# Side-chain edits in a nanobody against a HEAT repeat protein

Target, a HEAT repeat domain-containing protein from Micromonosporaceae: MLRNAQGDYARSLKLMRDKDPQLSEDGFHLLTLIAADHIDELIQEYRRDGPHRYWLLELIAGAGSPRAFDVLAEALDHEEESYRSRAEGGLRALDTKEARRLLFERGRRTR

Starting nanobody (VHH): QVKLEESGGGSVQAGGSLRLSCAASGHVYIGADMGWFRQVPGKEREGVARISRIGGITWYADSVRDRFTISQDNAKNTVYLQMNSLKLEDTAIYYCTLIYFGPEDPGKPEEVWGQGTQVTVSS

Modelled complex:
Amino acid sequence: MLRNAQGDYARSLKLMRDKDPQLSEDGFHLLTLIAADHIDELIQEYRRDGPHRYWLLELIAGAGSPRAFDVLAEALDHEEESYRSRAEGGLRALDTKEARRLLFERGRRTR
Amino acid sequence: QVKLEESGGGSVQAGGSLRLSCAASGHVYIGADMGWFRQVPGKEREGVARISRIGGITWYADSVRDRFTISQDNAKNTVYLQMNSLKLEDTAIYYCTLIYFGPEDPGKPEEVWGQGTQVTVSS
């Protein structure tokens, strides 16, 4: 039986939202394994401003997908420093020309 | 509930190295960040380095980038800060921090701070 990639995402996201901390952590871990394949869904979920938004940002930042650039760039201006530092770390890890240019222009925090 | 215990501080000559450790006790969510801040007495504290627990995404202040490396051993709930090429201006109290965002994001994160460990760099 072939696993449906969309089904794996939906089940993992549902698990991450479980009230049991262990199950929630299991869901987060499962999502890290498939984040690159589901980057658009993760971005959509992040923009819904729902539960575990910070974990969603970490999944997006760690996916290694250039599609994450806009979300990470927006998070550089987030009111919470943790979001800003996660975004900076994610952009630095992408290491695309766009990401390097953005970080250089913002200066102080990246240099 | 969560407690942080730093170790590894001390005195070293400029150009030397130190390795700080911070062990967390209690339940540490996989989505928590751990990291380090430092403070020179009389000045504002500043962030030094941070690492995400599962993704391993790091962040460094510009003043320490390329000289300091943060790492973690999640089985021990411990983070480390390897400090190389130490300079006089690195002298400070170093605090381990843990930052956790609960499911009710975008609320303010819960922050836990260690007691601090002194690092002194001399010429």

The site was a largely helical surface mixing aromatic and charged residues. In the starting model, CDR1 reached target Glu25, Trp55 and Arg86, CDR2 stretched from target Phe28 to Gly89, and CDR3 lay along target His52 to Trp55, Ser82 and Tyr83. Residues are numbered sequentially along each chain, without an antibody numbering scheme.

All structures and binding outcomes here were computed, not measured. Each variant was made from, and compared with, the best design so far, called the template.

## 1. I57V/I99Q

This variant was predicted to bind more weakly. In CDR2, Ile57 had rested against target Ala61, Gly62 and Gly89, while Ile99 in CDR3 only grazed target Ser82. The variant could not be placed reliably. Valine may have been too short for that shallow patch, but the polar glutamine could also have been responsible.

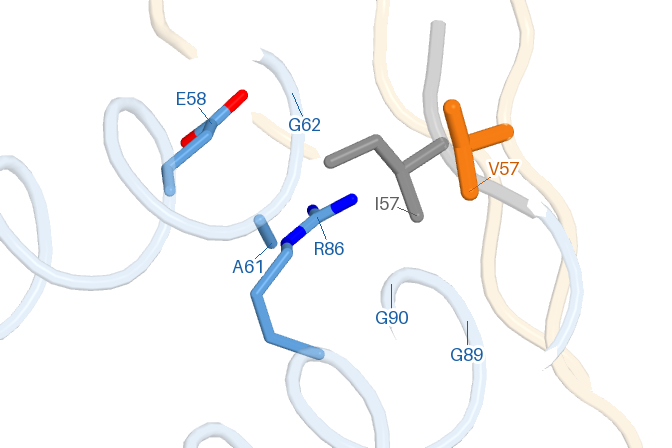
I57V near target Ala61, Gly62 and Gly89, with the old side chain gray, the new one orange and target residues blue. These views use one predicted model apiece and draw its polar contacts as dashes; some don't hold up in repeat predictions, and the text doesn't count them.

## 2. D33K/W59Y

The pair was expected to reduce affinity sharply. Binder Asp33 had formed a salt bridge with target Arg86 and a hydrogen bond with Tyr54, and binder Trp59 had covered target Ser85 and Glu88. No dependable pose emerged. Lysine presumably brought positive charge against the arginine, while tyrosine offered a smaller ring.

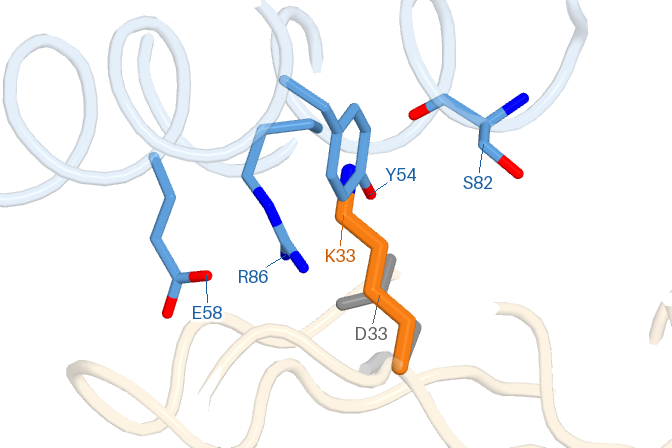
D33K laid onto the template's pose, beside target Tyr54, Glu58 and Arg86.

## 3. S52K

Much weaker binding was predicted for S52K. The small CDR2 serine had hydrogen-bonded to target Glu58. Lysine could in principle pair with that glutamate, yet the model found no convincing placement, perhaps because the long, positive side chain lacked room near target Arg86.

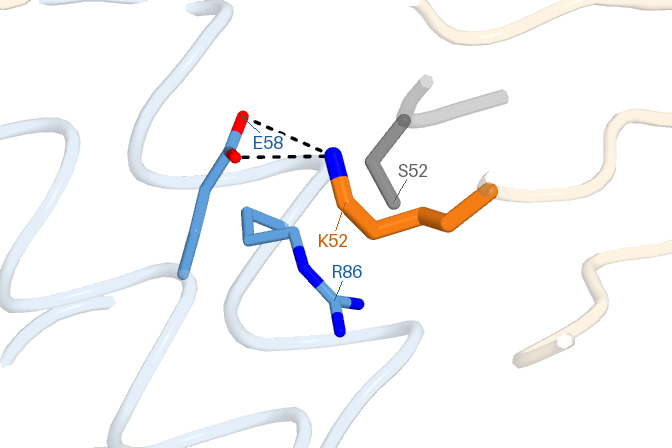
S52K with target Glu58 and Arg86.

## 4. G31L

Leucine here was expected to reduce affinity. Gly31 in CDR1 had approached target Trp55 closely enough for a backbone hydrogen bond. The variant's pose was uncertain, but a branched side chain may have been too bulky for that gap.

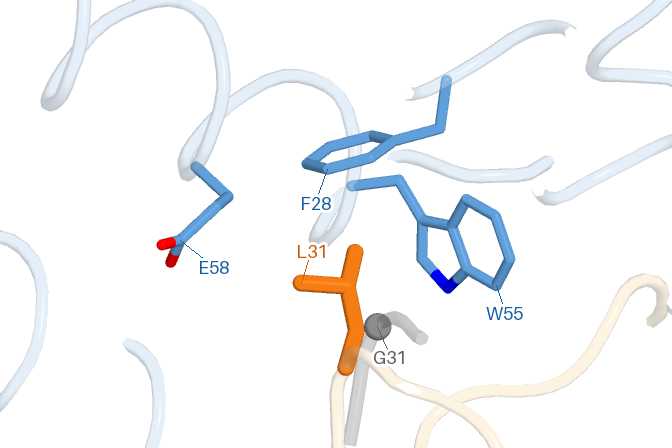
G31L among target Phe28, Trp55 and Glu58.

## 5. P103K

P103K was predicted to bind more weakly. The CDR3 proline had leaned on target His52, whereas lysine hydrogen-bonded to the backbone of target Asp18. Elsewhere, binder Ser52 lost its bond to target Glu58, and binder Asp33 and Phe101 lost packing against target Tyr54 and Tyr83, respectively. Proline's rigidity may have helped seat the loop.

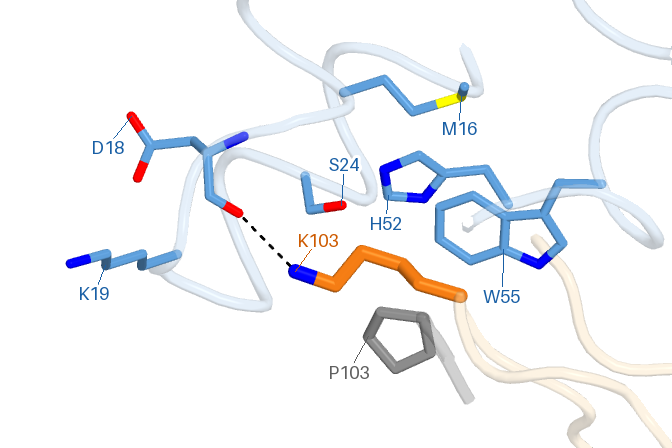
P103K near target Asp18, Lys19 and His52.

## 6. D33N

This single edit was expected to reduce affinity greatly, and it left no reliable pose. Asparagine kept roughly the shape of binder Asp33 but removed its charge. The salt bridge to target Arg86 therefore seemed to matter more than any repulsion from nearby target Glu58.

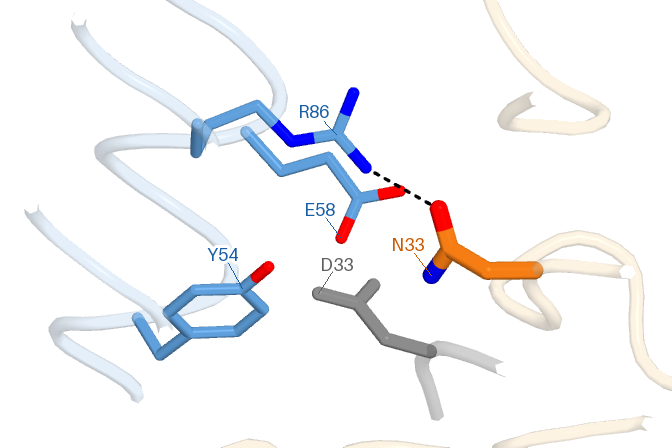
D33N beside target Tyr54, Glu58 and Arg86.

## 7. I57V/D105E

The prediction for this combination was weaker binding. Valine again shortened the side chain facing target Ala61 and Gly89. Glutamate lengthened CDR3 Asp105, which had touched target Arg53 and hydrogen-bonded to the Tyr54 backbone. The placement was unresolved, and although both valine variants had fared poorly, neither isolated that edit.

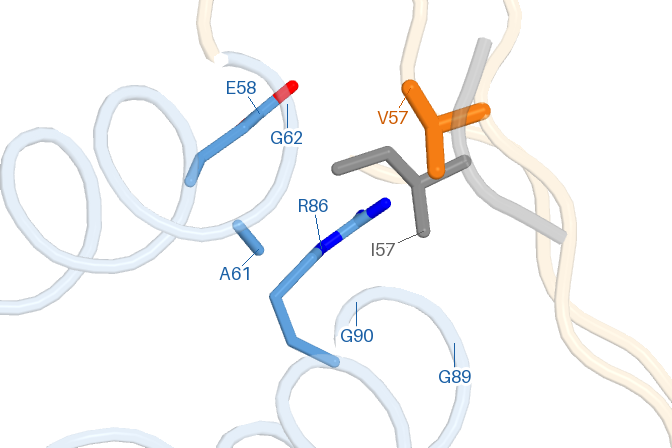
I57V facing target Ala61, Gly62 and Gly89.

## 8. I57L

I57L was predicted to bind more tightly and became the template. Leucine kept the backbone hydrogen bond to target Arg86 and the contacts with Ala61 and Gly89, while trading packing against Gly62 for packing against Arg86. It branches farther from the backbone than isoleucine or valine, which probably suited this flat patch of small residues.

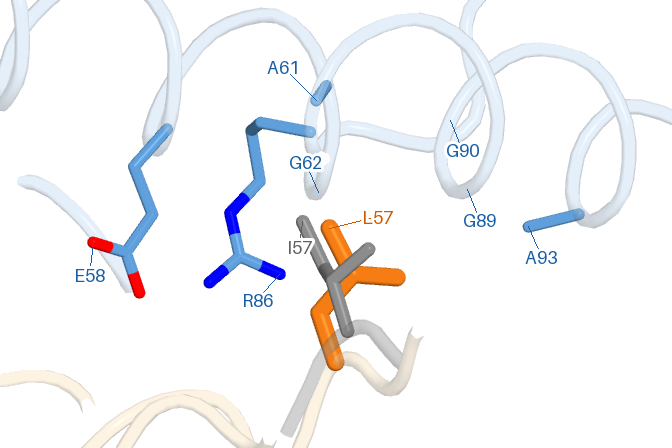
I57L against target Ala61, Arg86 and Gly89.

## 9. Y29N/P103M

Together, these edits were expected to reduce affinity. Asn29 in CDR1 touched target Glu25, as tyrosine had. Binder Met103 retained the contact with target His52 and also reached Lys19, Pro21 and Ser24. That wider reach did not explain the result, though losing proline's constraint might have.

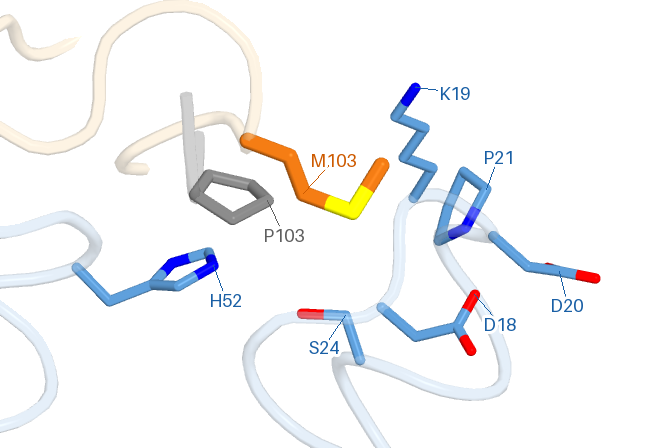
P103M near target Lys19, Pro21, Ser24 and His52.

## 10. R50Y

Predicted binding weakened substantially with R50Y. In the template, this CDR2 arginine had hydrogen-bonded to target Tyr54, Ser82 and Ser85, despite lying near the like charge of Arg86. The variant had no trustworthy pose. A stiff aromatic ring probably fitted this polar spot less well than a flexible chain.

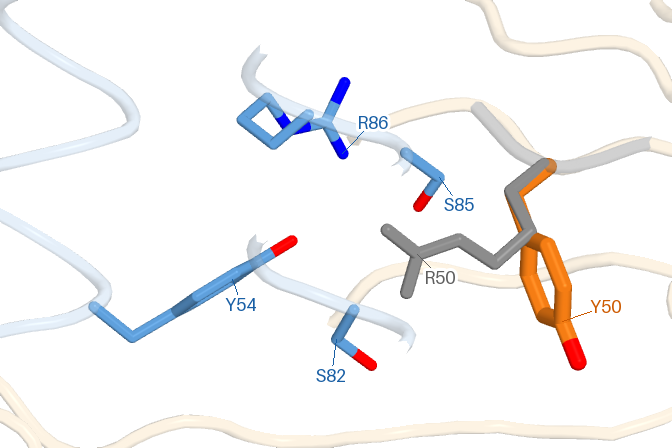
R50Y laid onto the template's pose, near target Tyr54, Ser82, Ser85 and Arg86.

## 11. Y29N/D105N

Affinity was expected to stay about the same, so the template was kept. Binder Asn29 added a hydrogen bond to its contact with target Glu25. Binder Asp105 had no persistent partner in this template, and asparagine only brushed target Tyr54 and Tyr83. Neither the ring nor the charge appeared essential here.

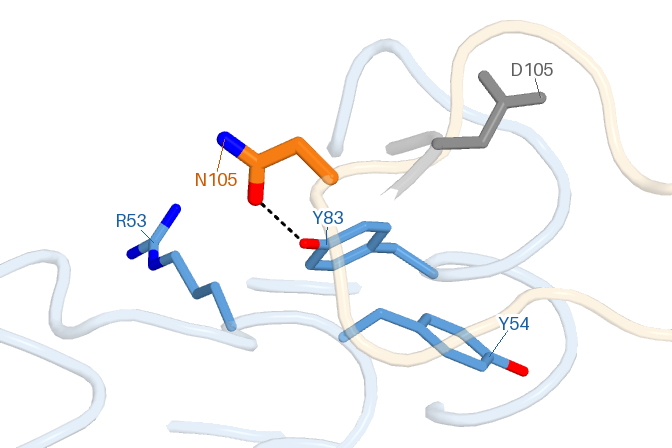
D105N near target Arg53, Tyr54 and Tyr83, with the template laid onto the new pose.

## 12. G31A/D105N

This pair was expected to enhance affinity, and both edits were carried forward. Binder Gly31 had only skimmed the surface, whereas alanine nestled against target Phe28 and Trp55 and made a backbone hydrogen bond to Glu25. Position 105 had no lasting contact before or after. A methyl group plausibly fitted where leucine had been too large, although G31A was never tested alone.

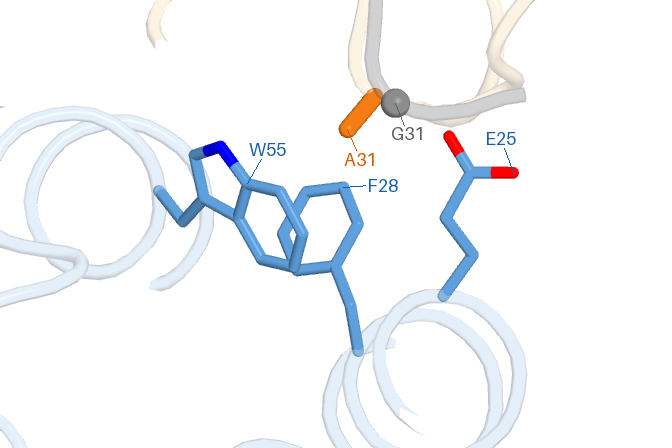
G31A with target Glu25, Phe28 and Trp55.

## 13. R50K/G107P

Tighter binding was predicted, making this variant the template. Binder Lys50 gave up arginine's hydrogen bonds and its closeness to target Arg86, and merely grazed Ser85. In CDR3, Gly107 had skimmed target Glu80, whereas proline lay against Tyr54 and Tyr83.

The pose shifted. Binder Ile30 gained contact with target Phe28, and binder Leu57 with target Gly89 and Gly90, while binder Ala31, Asp33 and Ser52 lost hydrogen bonds. Better packing or less repulsion may have outweighed those losses, but the edits' contributions could not be separated.

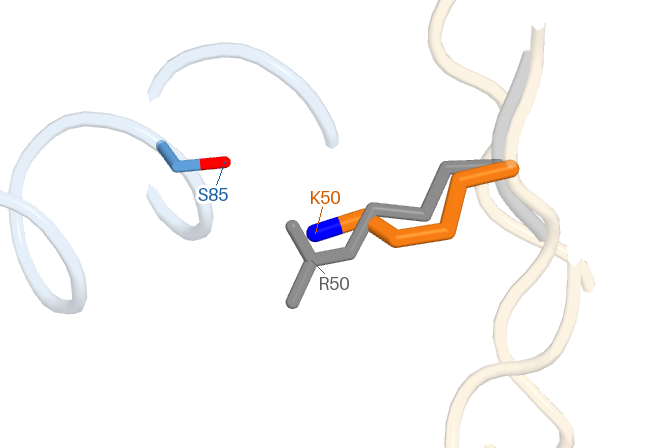
R50K near target Ser85, with the previous template laid onto the new pose.

## 14. N105Y

N105Y was predicted to bind far more weakly. In the shifted pose, binder Asn105 had hydrogen-bonded to target Tyr83, but tyrosine made only glancing contact with target Asp49 and Gly50. Binder Ile30 and Leu57 lost their recently gained packing, despite new polar contacts from binder Lys50 and Trp59. The large ring apparently unsettled the wider interface.

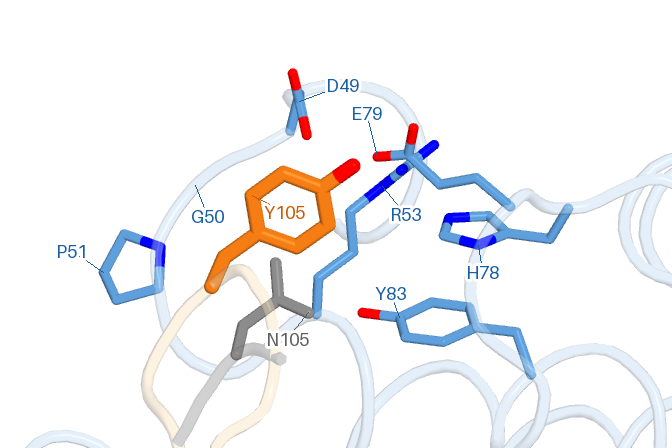
N105Y near target Asp49, Gly50 and Tyr83.

## 15. Y29N/P107G

Little change in affinity was predicted, and the template stayed. Binder Asn29 still touched target Glu25, while restoring Gly107 removed the packing against target Tyr54 and Tyr83. The pose moved again: binder Trp59 lost hydrogen bonds to target Ser85, but binder Lys50 gained a salt bridge to target Glu81. Such exchanges may have balanced out, which argued against crediting proline alone for the earlier gain.

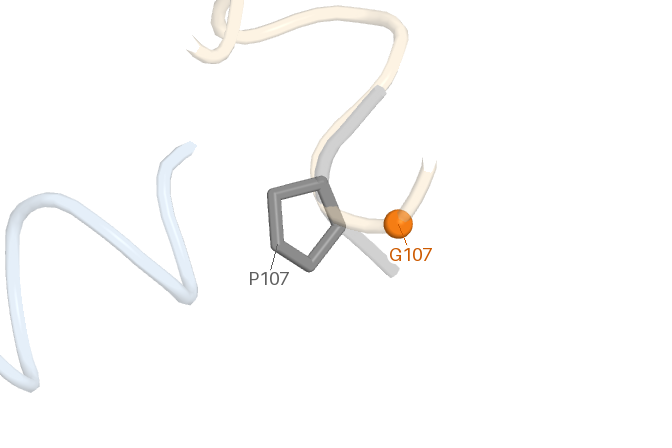
P107G with the template laid onto the new pose and no target residue close enough to draw.

## 16. Y100R/F101K

These CDR3 edits were expected to reduce affinity severely. Binder Tyr100 had hydrogen-bonded to target Glu25, but arginine found no stable partner. Binder Lys101 kept phenylalanine's contact with target Tyr54 and its backbone bond to Trp55, yet lost Ser82 and brought positive charge near Arg86. Packing by binder Ile30 and Leu57 also receded. This region seemed to prefer aromatic rings to cations.

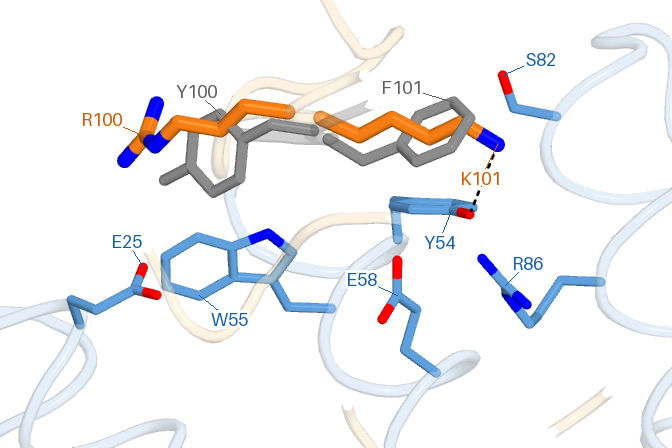
Y100R/F101K among target Glu25, Tyr54, Trp55, Ser82 and Arg86.

## 17. Y100L/P103I

The variant was predicted to bind much more weakly and could not be positioned with confidence. Leucine lacked the hydroxyl that binder Tyr100 had offered target Glu25, and isoleucine replaced the proline resting on target His52 and Trp55. Hydrophobicity alone apparently did not suffice, though either edit could have dominated.

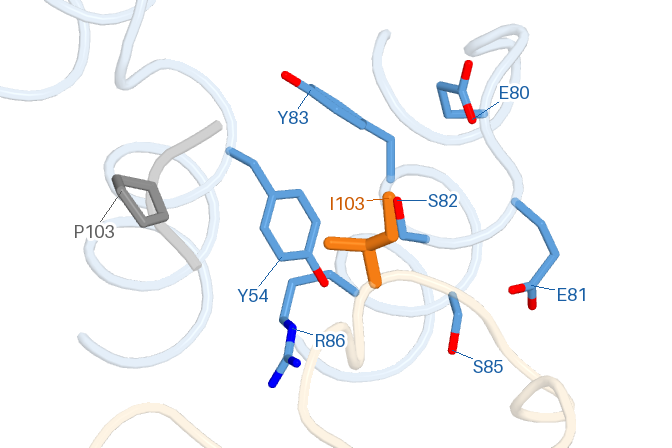
P103I laid onto the template's pose, with target Tyr54, Ser82, Tyr83 and Arg86.

## 18. D33E/Y100F

Though chemically conservative, this pair was expected to reduce affinity markedly. Binder Glu33 kept the salt bridge to target Arg86. Binder Phe100 touched target Trp55 but could not hydrogen-bond to Glu25, and binder Trp59 lost its bonds to target Ser85, engaging Glu88 instead. The longer acid, the missing hydroxyl or both may have disturbed the fit.

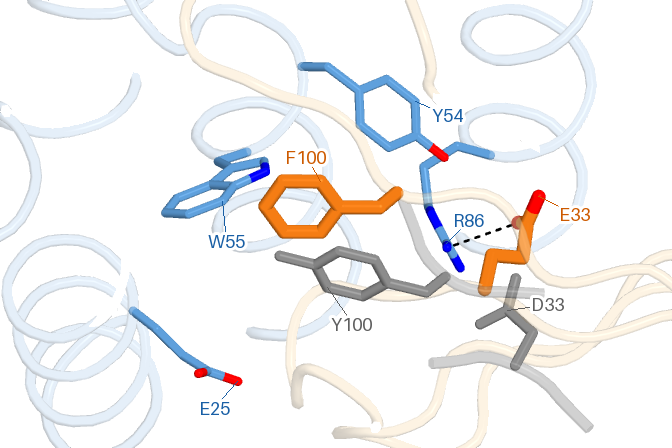
D33E/Y100F with target Glu25, Tyr54, Trp55 and Arg86.

## 19. Y29F/W59Y

Far weaker binding was predicted for these aromatic swaps. Binder Phe29 extended its contacts from target Glu25 to Phe28 and Trp55. Binder Tyr59 kept target Gly89 and hydrogen-bonded to Arg86, but lost tryptophan's packing and hydrogen bonds at Ser85. Binder Asn105 also lost its bond to target Tyr83. The smaller ring at 59 was the likelier cause, though it was never tested alone.

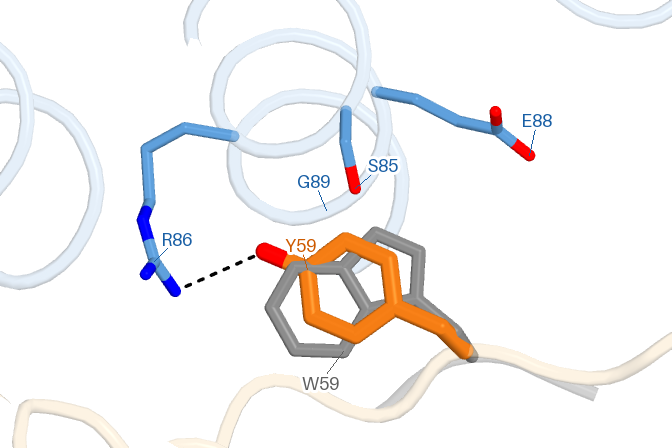
W59Y near target Ser85, Arg86, Glu88 and Gly89.

## The final design and what the target favors

The best design was the template from variant 13, carrying G31A/R50K/I57L/D105N/G107P. It was predicted to bind far more tightly than the starting nanobody, with a confidently modelled interface.

Final sequence: QVKLEESGGGSVQAGGSLRLSCAASGHVYIAADMGWFRQVPGKEREGVAKISRIGGLTWYADSVRDRFTISQDNAKNTVYLQMNSLKLEDTAIYYCTLIYFGPENPPKPEEVWGQGTQVTVSS

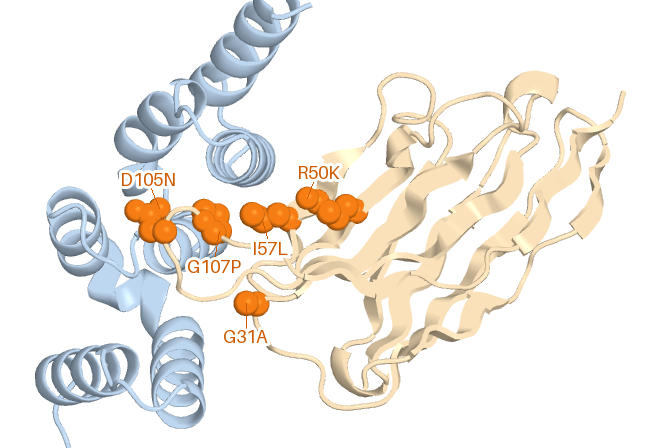
The final complex, with the target pale blue, the binder pale orange and side chains that differ from the start as orange spheres.

The predictions favored aspartate at binder position 33, paired with target Arg86, and leucine at 57 over target Ala61, Gly89 and Gly90. These preferences had support from single edits, as did small Ser52, rigid Pro103 against target His52 and Trp55, and a modest polar side chain at binder 105 near target Tyr83.

Paired edits suggested keeping binder Trp59 over target Ser85, Tyr100 with its hydroxyl toward target Glu25, and Phe101 against target Tyr54. They also supported a small alanine at binder 31 beside target Phe28, which binder Ile30 and Ile54 helped cover, and flexible lysine at 50. Binder positions 29 and 107 appeared more tolerant.

The predictions disfavored removing the charge at binder 33, placing lysine at 52 or 103, adding cations at 100 and 101 together, and introducing leucine at 31 or tyrosine at 50 or 105. Overall, they favored close packing by side chains of the right size over simply adding contacts.